The target is a nucleotidyl transferase of the AbiEii/AbiGii toxin family, from Myxococcota.

Target sequence: MLDSTPTSGATPRSRSASRPPGRWRRWCGRWRTPMDLPSDLIDLLAEFADEKVEYLLVGGLALALHGLPRFTKDADLWIRDEPENLGRATRALEAFGAPRTTVESLRSAAGLDVVWMGNPPARIDMMKAIPGGDFAQAWATREVVDVGEVAVCLVGRRELIRLKRASGRPQDLIDADRLERSSAD

Starting antibody Fv, with its heavy chain (HC) and light chain (LC) each numbered sequentially: VH: EVQLVESGGGVVQPGGSLRLSCVASGFTFELHRMNWVRQAPGKGLEWVAFVTKDLGLQYYAESVRGRFTISRDDSKNTVFLQMDSLRPEDTAIYYCAKDNNRSEYRREGQPRFHWGQGTLVTVSS VL: QSALTQPASVSGSPGQSITISCTGTSSDDGSLRKLSWYRQHPGEAPKAIIFDGNRRPSGISNRFSGSKFGNTASLTISGLQAEDEADYYCAAGSADQPGLFGGGTKVTVL

The predicted pose of the binder on its target:
Amino acid sequence: MLDSTPTSGATPRSRSASRPPGRWRRWCGRWRTPMDLPSDLIDLLAEFADEKVEYLLVGGLALALHGLPRFTKDADLWIRDEPENLGRATRALEAFGAPRTTVESLRSAAGLDVVWMGNPPARIDMMKAIPGGDFAQAWATREVVDVGEVAVCLVGRRELIRLKRASGRPQDLIDADRLERSSAD
Amino acid sequence: EVQLVESGGGVVQPGGSLRLSCVASGFTFELHRMNWVRQAPGKGLEWVAFVTKDLGLQYYAESVRGRFTISRDDSKNTVFLQMDSLRPEDTAIYYCAKDNNRSEYRREGQPRFHWGQGTLVTVSS
Amino acid sequence: QSALTQPASVSGSPGQSITISCTGTSSDDGSLRKLSWYRQHPGEAPKAIIFDGNRRPSGISNRFSGSKFGNTASLTISGLQAEDEADYYCAAGSADQPGLFGGGTKVTVL
Repeated sequence: MLDSTPTSGATPRSRSASRPPGRWRRWCGRWRTPMDLPSDLIDLLAEFADEKVEYLLVGGLALALHGLPRFTKDADLWIRDEPENLGRATRALEAFGAPRTTVESLRSAAGLDVVWMGNPPARIDMMKAIPGGDFAQAWATREVVDVGEVAVCLVGRRELIRLKRASGRPQDLIDADRLERSSAD
Repeated sequence: EVQLVESGGGVVQPGGSLRLSCVASGFTFELHRMNWVRQAPGKGLEWVAFVTKDLGLQYYAESVRGRFTISRDDSKNTVFLQMDSLRPEDTAIYYCAKDNNRSEYRREGQPRFHWGQGTLVTVSS
Repeated sequence: QSALTQPASVSGSPGQSITISCTGTSSDDGSLRKLSWYRQHPGEAPKAIIFDGNRRPSGISNRFSGSKFGNTASLTISGLQAEDEADYYCAAGSADQPGLFGGGTKVTVL
């Protein structure tokens, strides 16, 4: 049947080191995260995959997927700031059913603007730029993680550390240190 | 079998309020977005509102924004439409509609919307 | 501001083929790619007859087919029968757009 798998252009690989608890492997032979991603987020990322949107999951959920448990329902998506990719992203948002104002805001957003949707306590934030970030560099070292039936484009561990340190916010520096220490093994 | 049963329709004067309910069965309710669609007498279908799943996003047609509120209670498999400041042009049959998830759409070959039977709302003086 | 325009009515004789058009407003990316068609007999709820542009739900006759060309999707009913007399609506894939449903087309069998 028609397959909506790879949108990233790179060969997907499973990241076994981020989620190695034995009970997960023994349960069904499939990877499961200790924190399931929100169902609406999975639907949006499936639309992104269908439209071949280049994006990276960053922020708190990215930390969780790299093995630093965080309680969060917020998602942070870094979208490649290029006209063709933004066209794909807006089509995906429309197919998802995002508000027209959200779609228009993403098209017009500039600099470090954050475009968001959702009601507290859950949000999806979308941005075209991250302080100190270079999308092409981060894209080249991305990890592809299977969550359910969607291959999620995840910012790589070292790039996430670099971005957190470039941010300079106290919590981000703590996160960067934790990520670096956990990678020793 | 998917079943959607709407209730709460009736006759109300302009400016009044009604609350519609739609009780669902035969599917995993919390994994589906839910819609209200209305049809005025002799007219076509008009989408009214929908609510997403865990994000809880609520969307409204411009004609009802600020007057209607969609909500859901996943523990009761029920979606609601609170209708305030009702106008004669709100007179319609109101249908509840299940929005199929991607697995049902792609793998099982099922249509995107499954419709209830509808409940009639009449706004007249 | 419906984004989907349908003719108000279409008619045909038994055994003929008829086509109902549904024209969108976007010309750039084929916004009609996941379009659905719903049939509504008098006094009944709408029922899907085409989804994902050209797929038929189980139980829908192969006399119904969907297609698109450019900015226009079409529903074709071949071998027209009396029970095809109904209202037909096209619908876009997004729930929050003002033109989610077309205005409807009344099909009359002569």

All structures and binding effects described here come from computational prediction, not laboratory measurement.

## HC 102 and LC 95

What happens when HC Arg102 to Pro is paired with LC Ala95 to Val? The modelled interface improves, and this variant becomes the current lead.

In CDR-H3, arginine formed salt bridges with target Glu47 and Asp50. Proline gives those up and rests against Asp43, Ala46 and Glu47 on the same helix. In CDR-L3, valine reaches target Glu94 and Arg100, where alanine had no lasting contact. Closer packing may outweigh the lost charge pairs, though neither substitution can be credited alone.

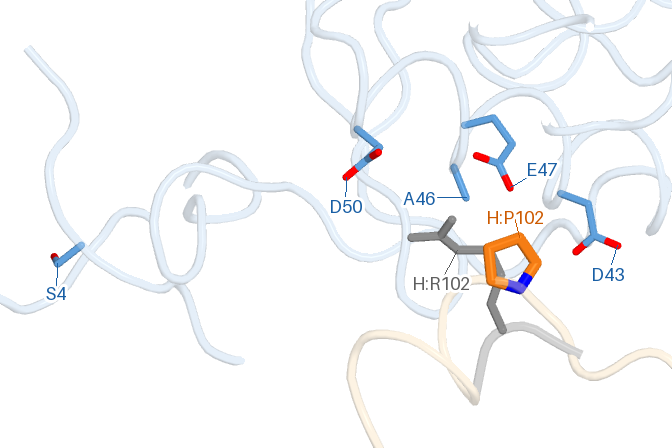
HC Arg102 to Pro near target Asp43, Ala46, Glu47 and Asp50, with the old side chain gray, the new one orange and target residues blue. Only one of the repeated predictions is pictured each time, with dashes for its possible hydrogen bonds; a bond that most other predictions lack is treated as absent in the text.

## LC 96

Does LC Asp96 to Tyr make a difference? It is predicted to be harmless but brings no clear benefit, so the current lead stays.

Aspartate paired with target Arg100, whereas tyrosine lies against target Gly97. Elsewhere, HC Lys53 gains a salt bridge to target Asp40 while HC Leu57 and HC Tyr59 lose contacts. These exchanges appear to cancel.

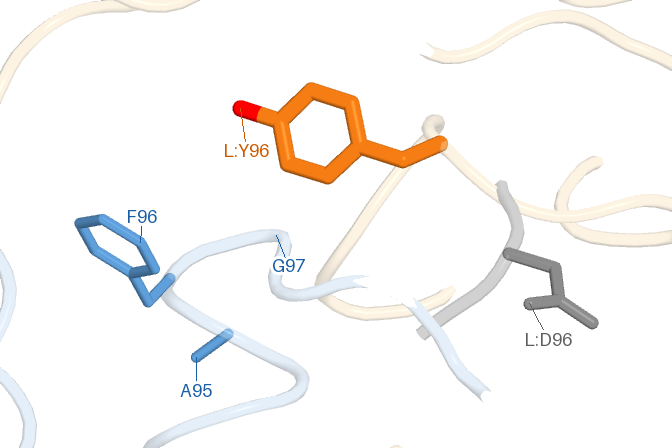
LC Asp96 to Tyr beside target Ala95, Phe96 and Gly97, with the old binder overlaid on the new pose.

## HC 52 and 53

How does CDR-H2 respond to HC Thr52 to Lys with HC Lys53 to His? The result is a large predicted loss, and both are dropped.

Threonine only grazed target Asp40, but HC Lys53 hydrogen-bonded to target Ser39 and formed a salt bridge with Asp43. Histidine, shorter and mostly uncharged, may not reach those partners. The variant cannot be placed reliably on the target, so either substitution could be responsible.

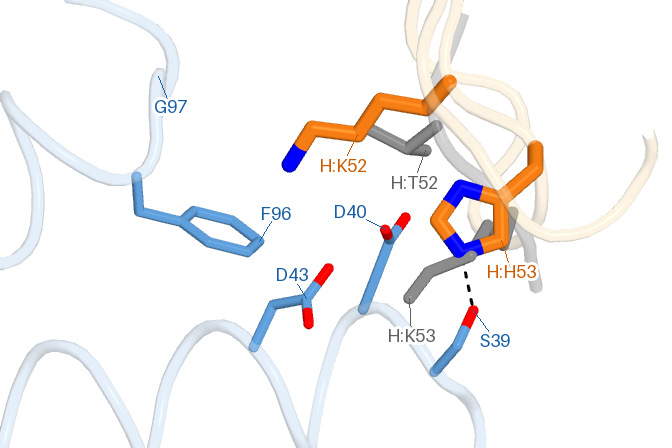
HC Thr52 to Lys and HC Lys53 to His, with target Ser39, Asp40, Asp43 and Phe96.

## HC 54 and LC 95

What about HC Asp54 to Gly together with LC Val95 to Ala? This variant is expected to be a much weaker binder and is set aside.

The aspartate hydrogen-bonded to the backbone of target Ser39 and Asp40, and the valine touched target Glu94 and Arg100. No dependable binding mode remains. Since the starting design docked with LC Ala95, suspicion falls more on glycine, which might make CDR-H2 too flexible.

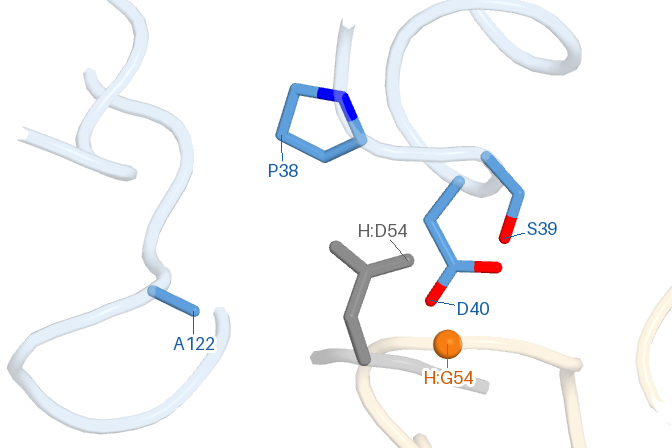
HC Asp54 to Gly among target Pro38, Ser39, Asp40 and Ala122.

## HC 54 and 55

Where do HC Asp54 to Asn and HC Leu55 to Arg take the design? The modelled interface deteriorates sharply, leaving the current lead in place.

Asparagine roughly preserves the shape of the aspartate beside target Ser39 and Asp40. Leucine to arginine is more drastic: the leucine nestled among target Phe96, Gly118, Ala122, Arg123 and Ile124. A long, charged side chain probably suits this largely nonpolar pocket poorly, although the new pose is too uncertain to confirm it.

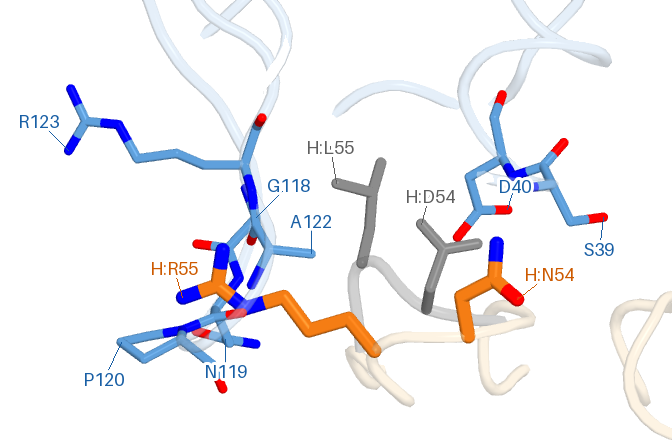
HC Asp54 to Asn and HC Leu55 to Arg, overlaid on the earlier pose near target Asp40, Asn119, Ala122 and Arg123.

## HC 30 and 52

What follows from HC Glu30 to Ser plus HC Thr52 to Arg? The variant is a better predicted binder, and both substitutions carry forward.

HC 30 has no steady target contact before or after. At HC 52, arginine turns a glancing touch into a salt bridge with target Asp40, and also lies against target Phe96 and hydrogen-bonds to its backbone. Its broad guanidinium group can span partners in ways that threonine or lysine cannot easily match. That is the likeliest explanation, though removing a glutamate near an acidic target could also contribute.

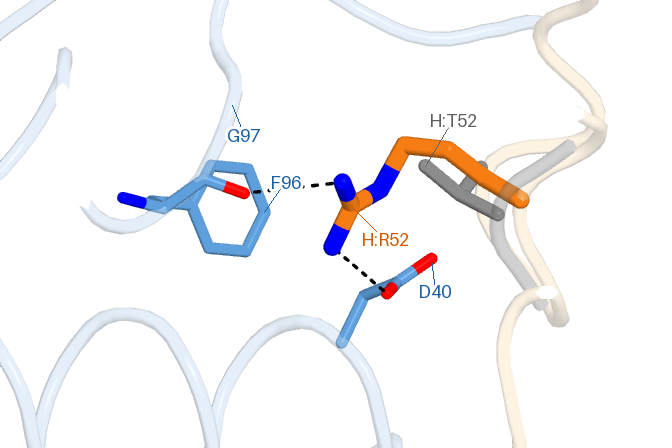
HC Thr52 to Arg with target Asp40, Phe96 and Gly97.

## LC 34

Does LC Lys34 to Arg, which keeps the positive charge, matter? It brings a large predicted loss, so lysine stays.

From CDR-L1, lysine formed salt bridges with target Glu47, Asp50 and Glu51 and leaned on target Ala95. Here arginine only brushes Glu47 and Ala95. Charge alone seems insufficient, and lysine's compact tip may fit this acidic cluster better.

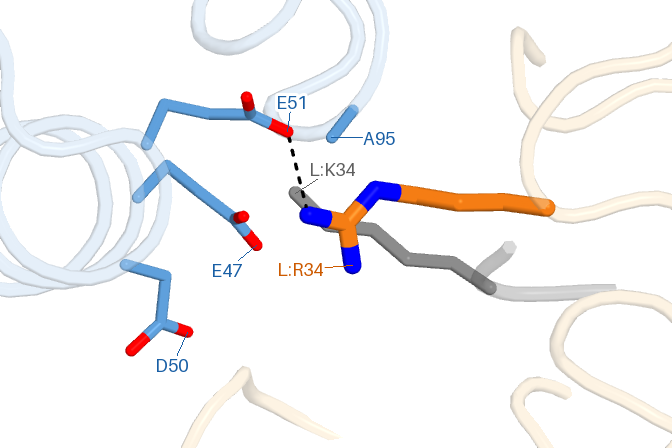
LC Lys34 to Arg beside target Glu47, Asp50, Glu51 and Ala95.

## HC 103 and LC 34

What if HC Ser103 to Leu accompanies LC Lys34 to Arg? The pair makes a poorer predicted binder than the current lead and is not kept.

Leucine reaches target Glu149, where serine had no steady contact. Arginine now pairs with target Glu47 and Asp50, but still lacks lysine's contacts with Glu51 and Ala95. This partial recovery may explain why the predicted loss is smaller than with arginine alone.

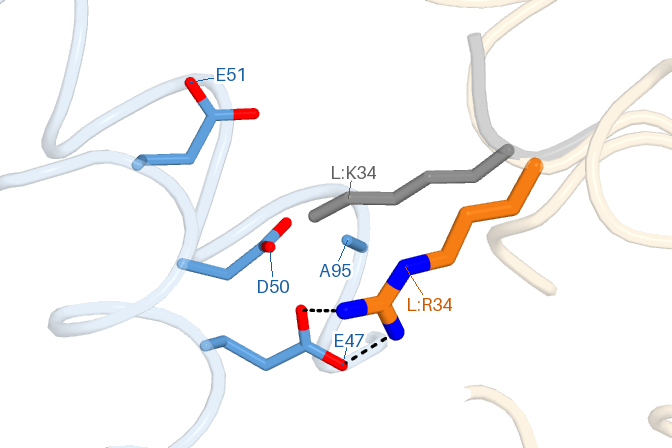
LC Lys34 to Arg in the paired variant, with target Glu47, Asp50, Glu51 and Ala95.

## HC 33, 53 and 105

How do HC Arg33 to Ala, HC Lys53 to Gln and HC Tyr105 to Arg fare together? They deliver a predicted gain and all enter the current lead.

Alanine gives up a hydrogen bond to the backbone of target Phe96, which HC Arg52 also engages. Glutamine trades lysine's salt bridge with target Asp43 for hydrogen bonding across Ser39, Asp40 and Asp43, while HC Arg52 takes over that bridge. At HC 105, a hydrogen bond to target Glu47 becomes a salt bridge. Positive charge may now be less crowded around HC Arg52, but the individual effects cannot be separated.

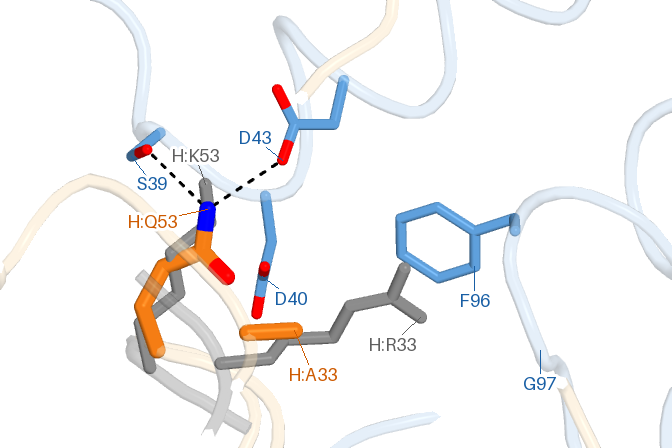
HC Lys53 to Gln and HC Arg33 to Ala, with target Ser39, Asp40, Asp43 and Phe96.

## HC 57 and LC 34

What comes of HC Leu57 to Tyr with LC Lys34 to Asn? The combination is predicted to be very harmful and is discarded.

Leucine sat against target Pro99 and Gly118, where tyrosine may be too bulky. Neutral asparagine cannot replace lysine's salt bridges to target Glu47 and Asp50. Without a trustworthy structure for the variant, both explanations remain open.

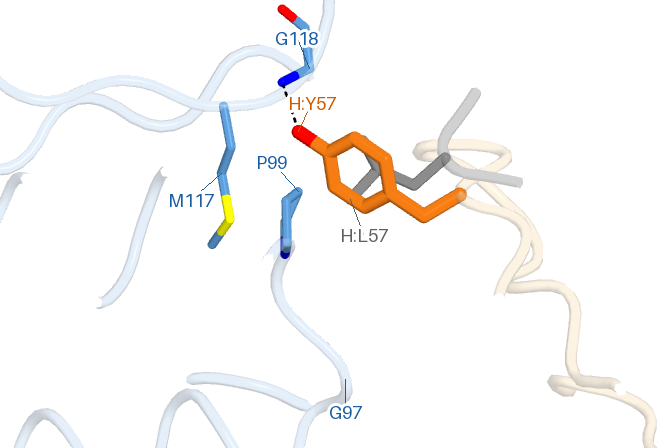
HC Leu57 to Tyr among target Gly97, Pro99, Met117 and Gly118.

## HC 55 and LC 30

How does the design take HC Leu55 to Glu and LC Gly30 to Ser? It is expected to be a far weaker binder, so neither is retained.

The glycine merely skimmed target Arg91, while the leucine occupied the pocket lined by target Phe96, Ala122 and Ile124. Glutamate would bury a negative charge there, next to target Asp40. The new pose is unresolved, but with the earlier arginine variant it suggests that this pocket disfavors either charge.

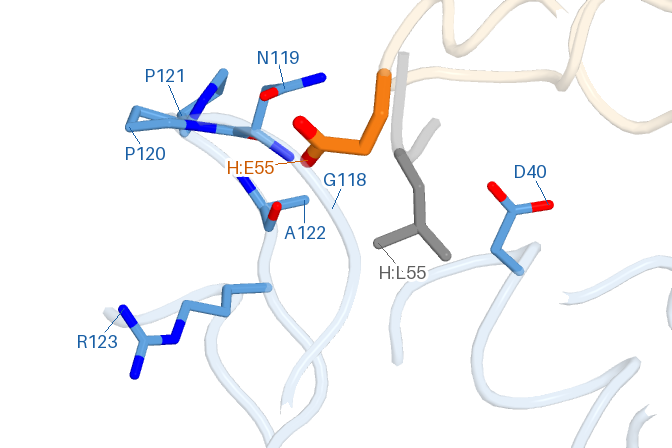
HC Leu55 to Glu, overlaid on the earlier pose near target Asp40, Gly118, Asn119 and Ala122.

## HC 31 and 53

What is the effect of HC Leu31 to Asp alongside HC Gln53 to Thr? The modelled interface deteriorates, and the current lead stands.

Aspartate settles against target Ser39 and bonds to it through its own backbone, where leucine made only faint contact. The shorter threonine keeps hydrogen bonds to target Asp40 but loses glutamine's links to Ser39 and Asp43. The binder also shifts, and HC Pro102 parts from target Asp43 and Ala46. These losses plausibly outweigh the new contact.

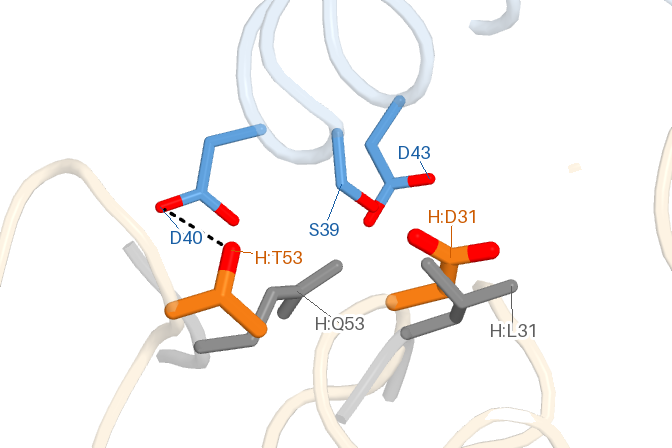
HC Leu31 to Asp and HC Gln53 to Thr, with target Ser39, Asp40 and Asp43.

## HC 31

And HC Leu31 to Lys on its own? This substitution is predicted to be helpful and joins the current lead.

Leucine lightly touched target Ser39 and Asp43. Lysine rests against Ser39 and hydrogen-bonds to it through its own backbone. Aspartate made the same contacts in the previous variant, so they do not require lysine. Positive charge near the acidic helix may be an added advantage, although no salt bridge appears.

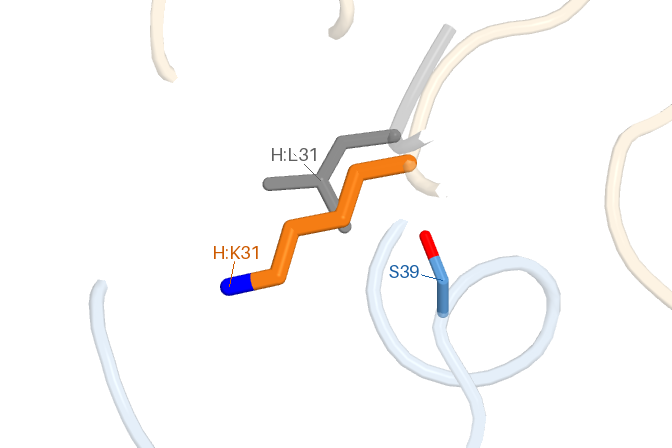
HC Leu31 to Lys beside target Ser39.

## HC 56, 106 and 107

What do HC Gly56 to Gln, HC Arg106 to Glu and HC Arg107 to Trp add up to? They make a much poorer predicted binder, and none is kept.

The glycine's backbone bonded to target Asn119, in a spot that may not accommodate a side chain. HC Arg106 lay near target Ala46 and Asp50, where glutamate could be repelled, and tryptophan cannot reproduce the salt bridge from HC Arg107 to target Glu149. No convincing complex emerges to show which matters most.

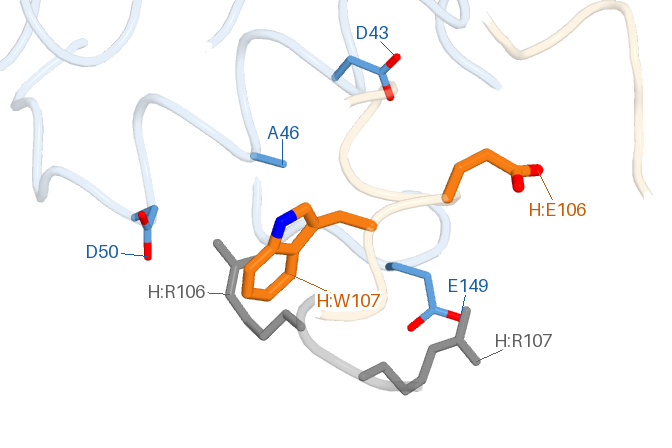
HC Arg106 to Glu and HC Arg107 to Trp, overlaid on the earlier pose with target Asp43, Ala46, Asp50 and Glu149.

## HC 54

What does HC Asp54 to Ala do by itself? Predicted binding is about unchanged, and the current lead keeps aspartate.

Alanine loses the side-chain hydrogen bonds to the backbone of target Ser39 and Asp40, but keeps its own backbone bond to Asp40. It also removes a negative charge close to that residue, which may offset the loss. The earlier glycine and asparagine variants therefore probably suffered from something other than the missing carboxylate.

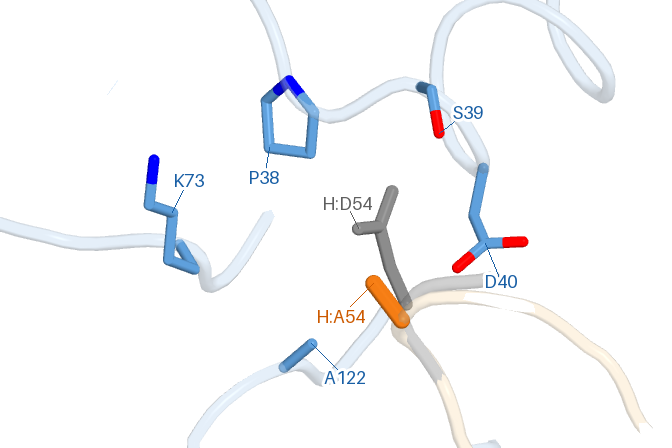
HC Asp54 to Ala with target Pro38, Ser39, Asp40, Lys73 and Ala122.

## What the predictions favor

The best design overall is the variant that introduced HC Leu31 to Lys, and it is expected to be a far stronger binder than the start. It also carries HC Glu30 to Ser, HC Arg33 to Ala, HC Thr52 to Arg, HC Lys53 to Gln, HC Arg102 to Pro, HC Tyr105 to Arg and LC Ala95 to Val.

Final sequence: VH: EVQLVESGGGVVQPGGSLRLSCVASGFTFSKHAMNWVRQAPGKGLEWVAFVRQDLGLQYYAESVRGRFTISRDDSKNTVFLQMDSLRPEDTAIYYCAKDNNPSERRREGQPRFHWGQGTLVTVSS VL: QSALTQPASVSGSPGQSITISCTGTSSDDGSLRKLSWYRQHPGEAPKAIIFDGNRRPSGISNRFSGSKFGNTASLTISGLQAEDEADYYCAAGSVDQPGLFGGGTKVTVL

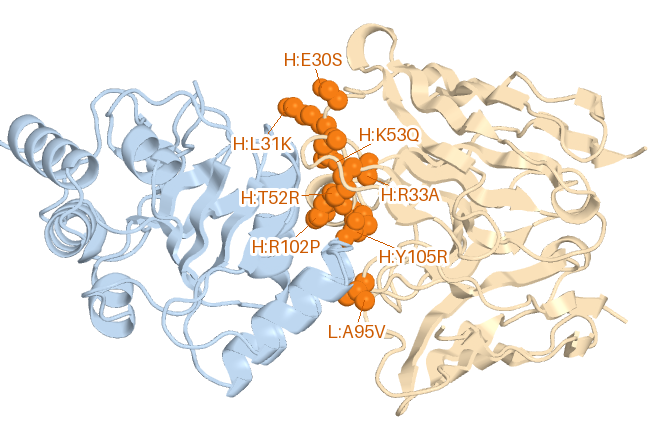
The whole final complex, with the target pale blue, the binder pale orange and side chains that differ from the start as orange spheres.

The predictions favor an interface centered on CDR-H2. Arginine at HC 52 links target Asp40, Asp43 and Phe96, glutamine at HC 53 has the reach to hydrogen-bond across target Ser39, Asp40 and Asp43, and leucine at HC 55 fills the neighboring pocket. Lysine is preferred to leucine at HC 31, while HC 54 accepts alanine.

The target's acidic Glu47, Asp50 and Glu149 are met by positive side chains: lysine specifically at LC 34, and arginines at HC 105 and 107. Compact nonpolar residues at HC 102 and LC 95 add packing.

The clearest substitution to avoid is LC Lys34 to Arg. Less certainly, because they appear only in combinations, the predictions also disfavor charge at HC 55, shorter side chains at HC 53, glycine at HC 54, extra bulk at HC 56 or 57, and removing the positive charges at LC 34, HC 106 and HC 107.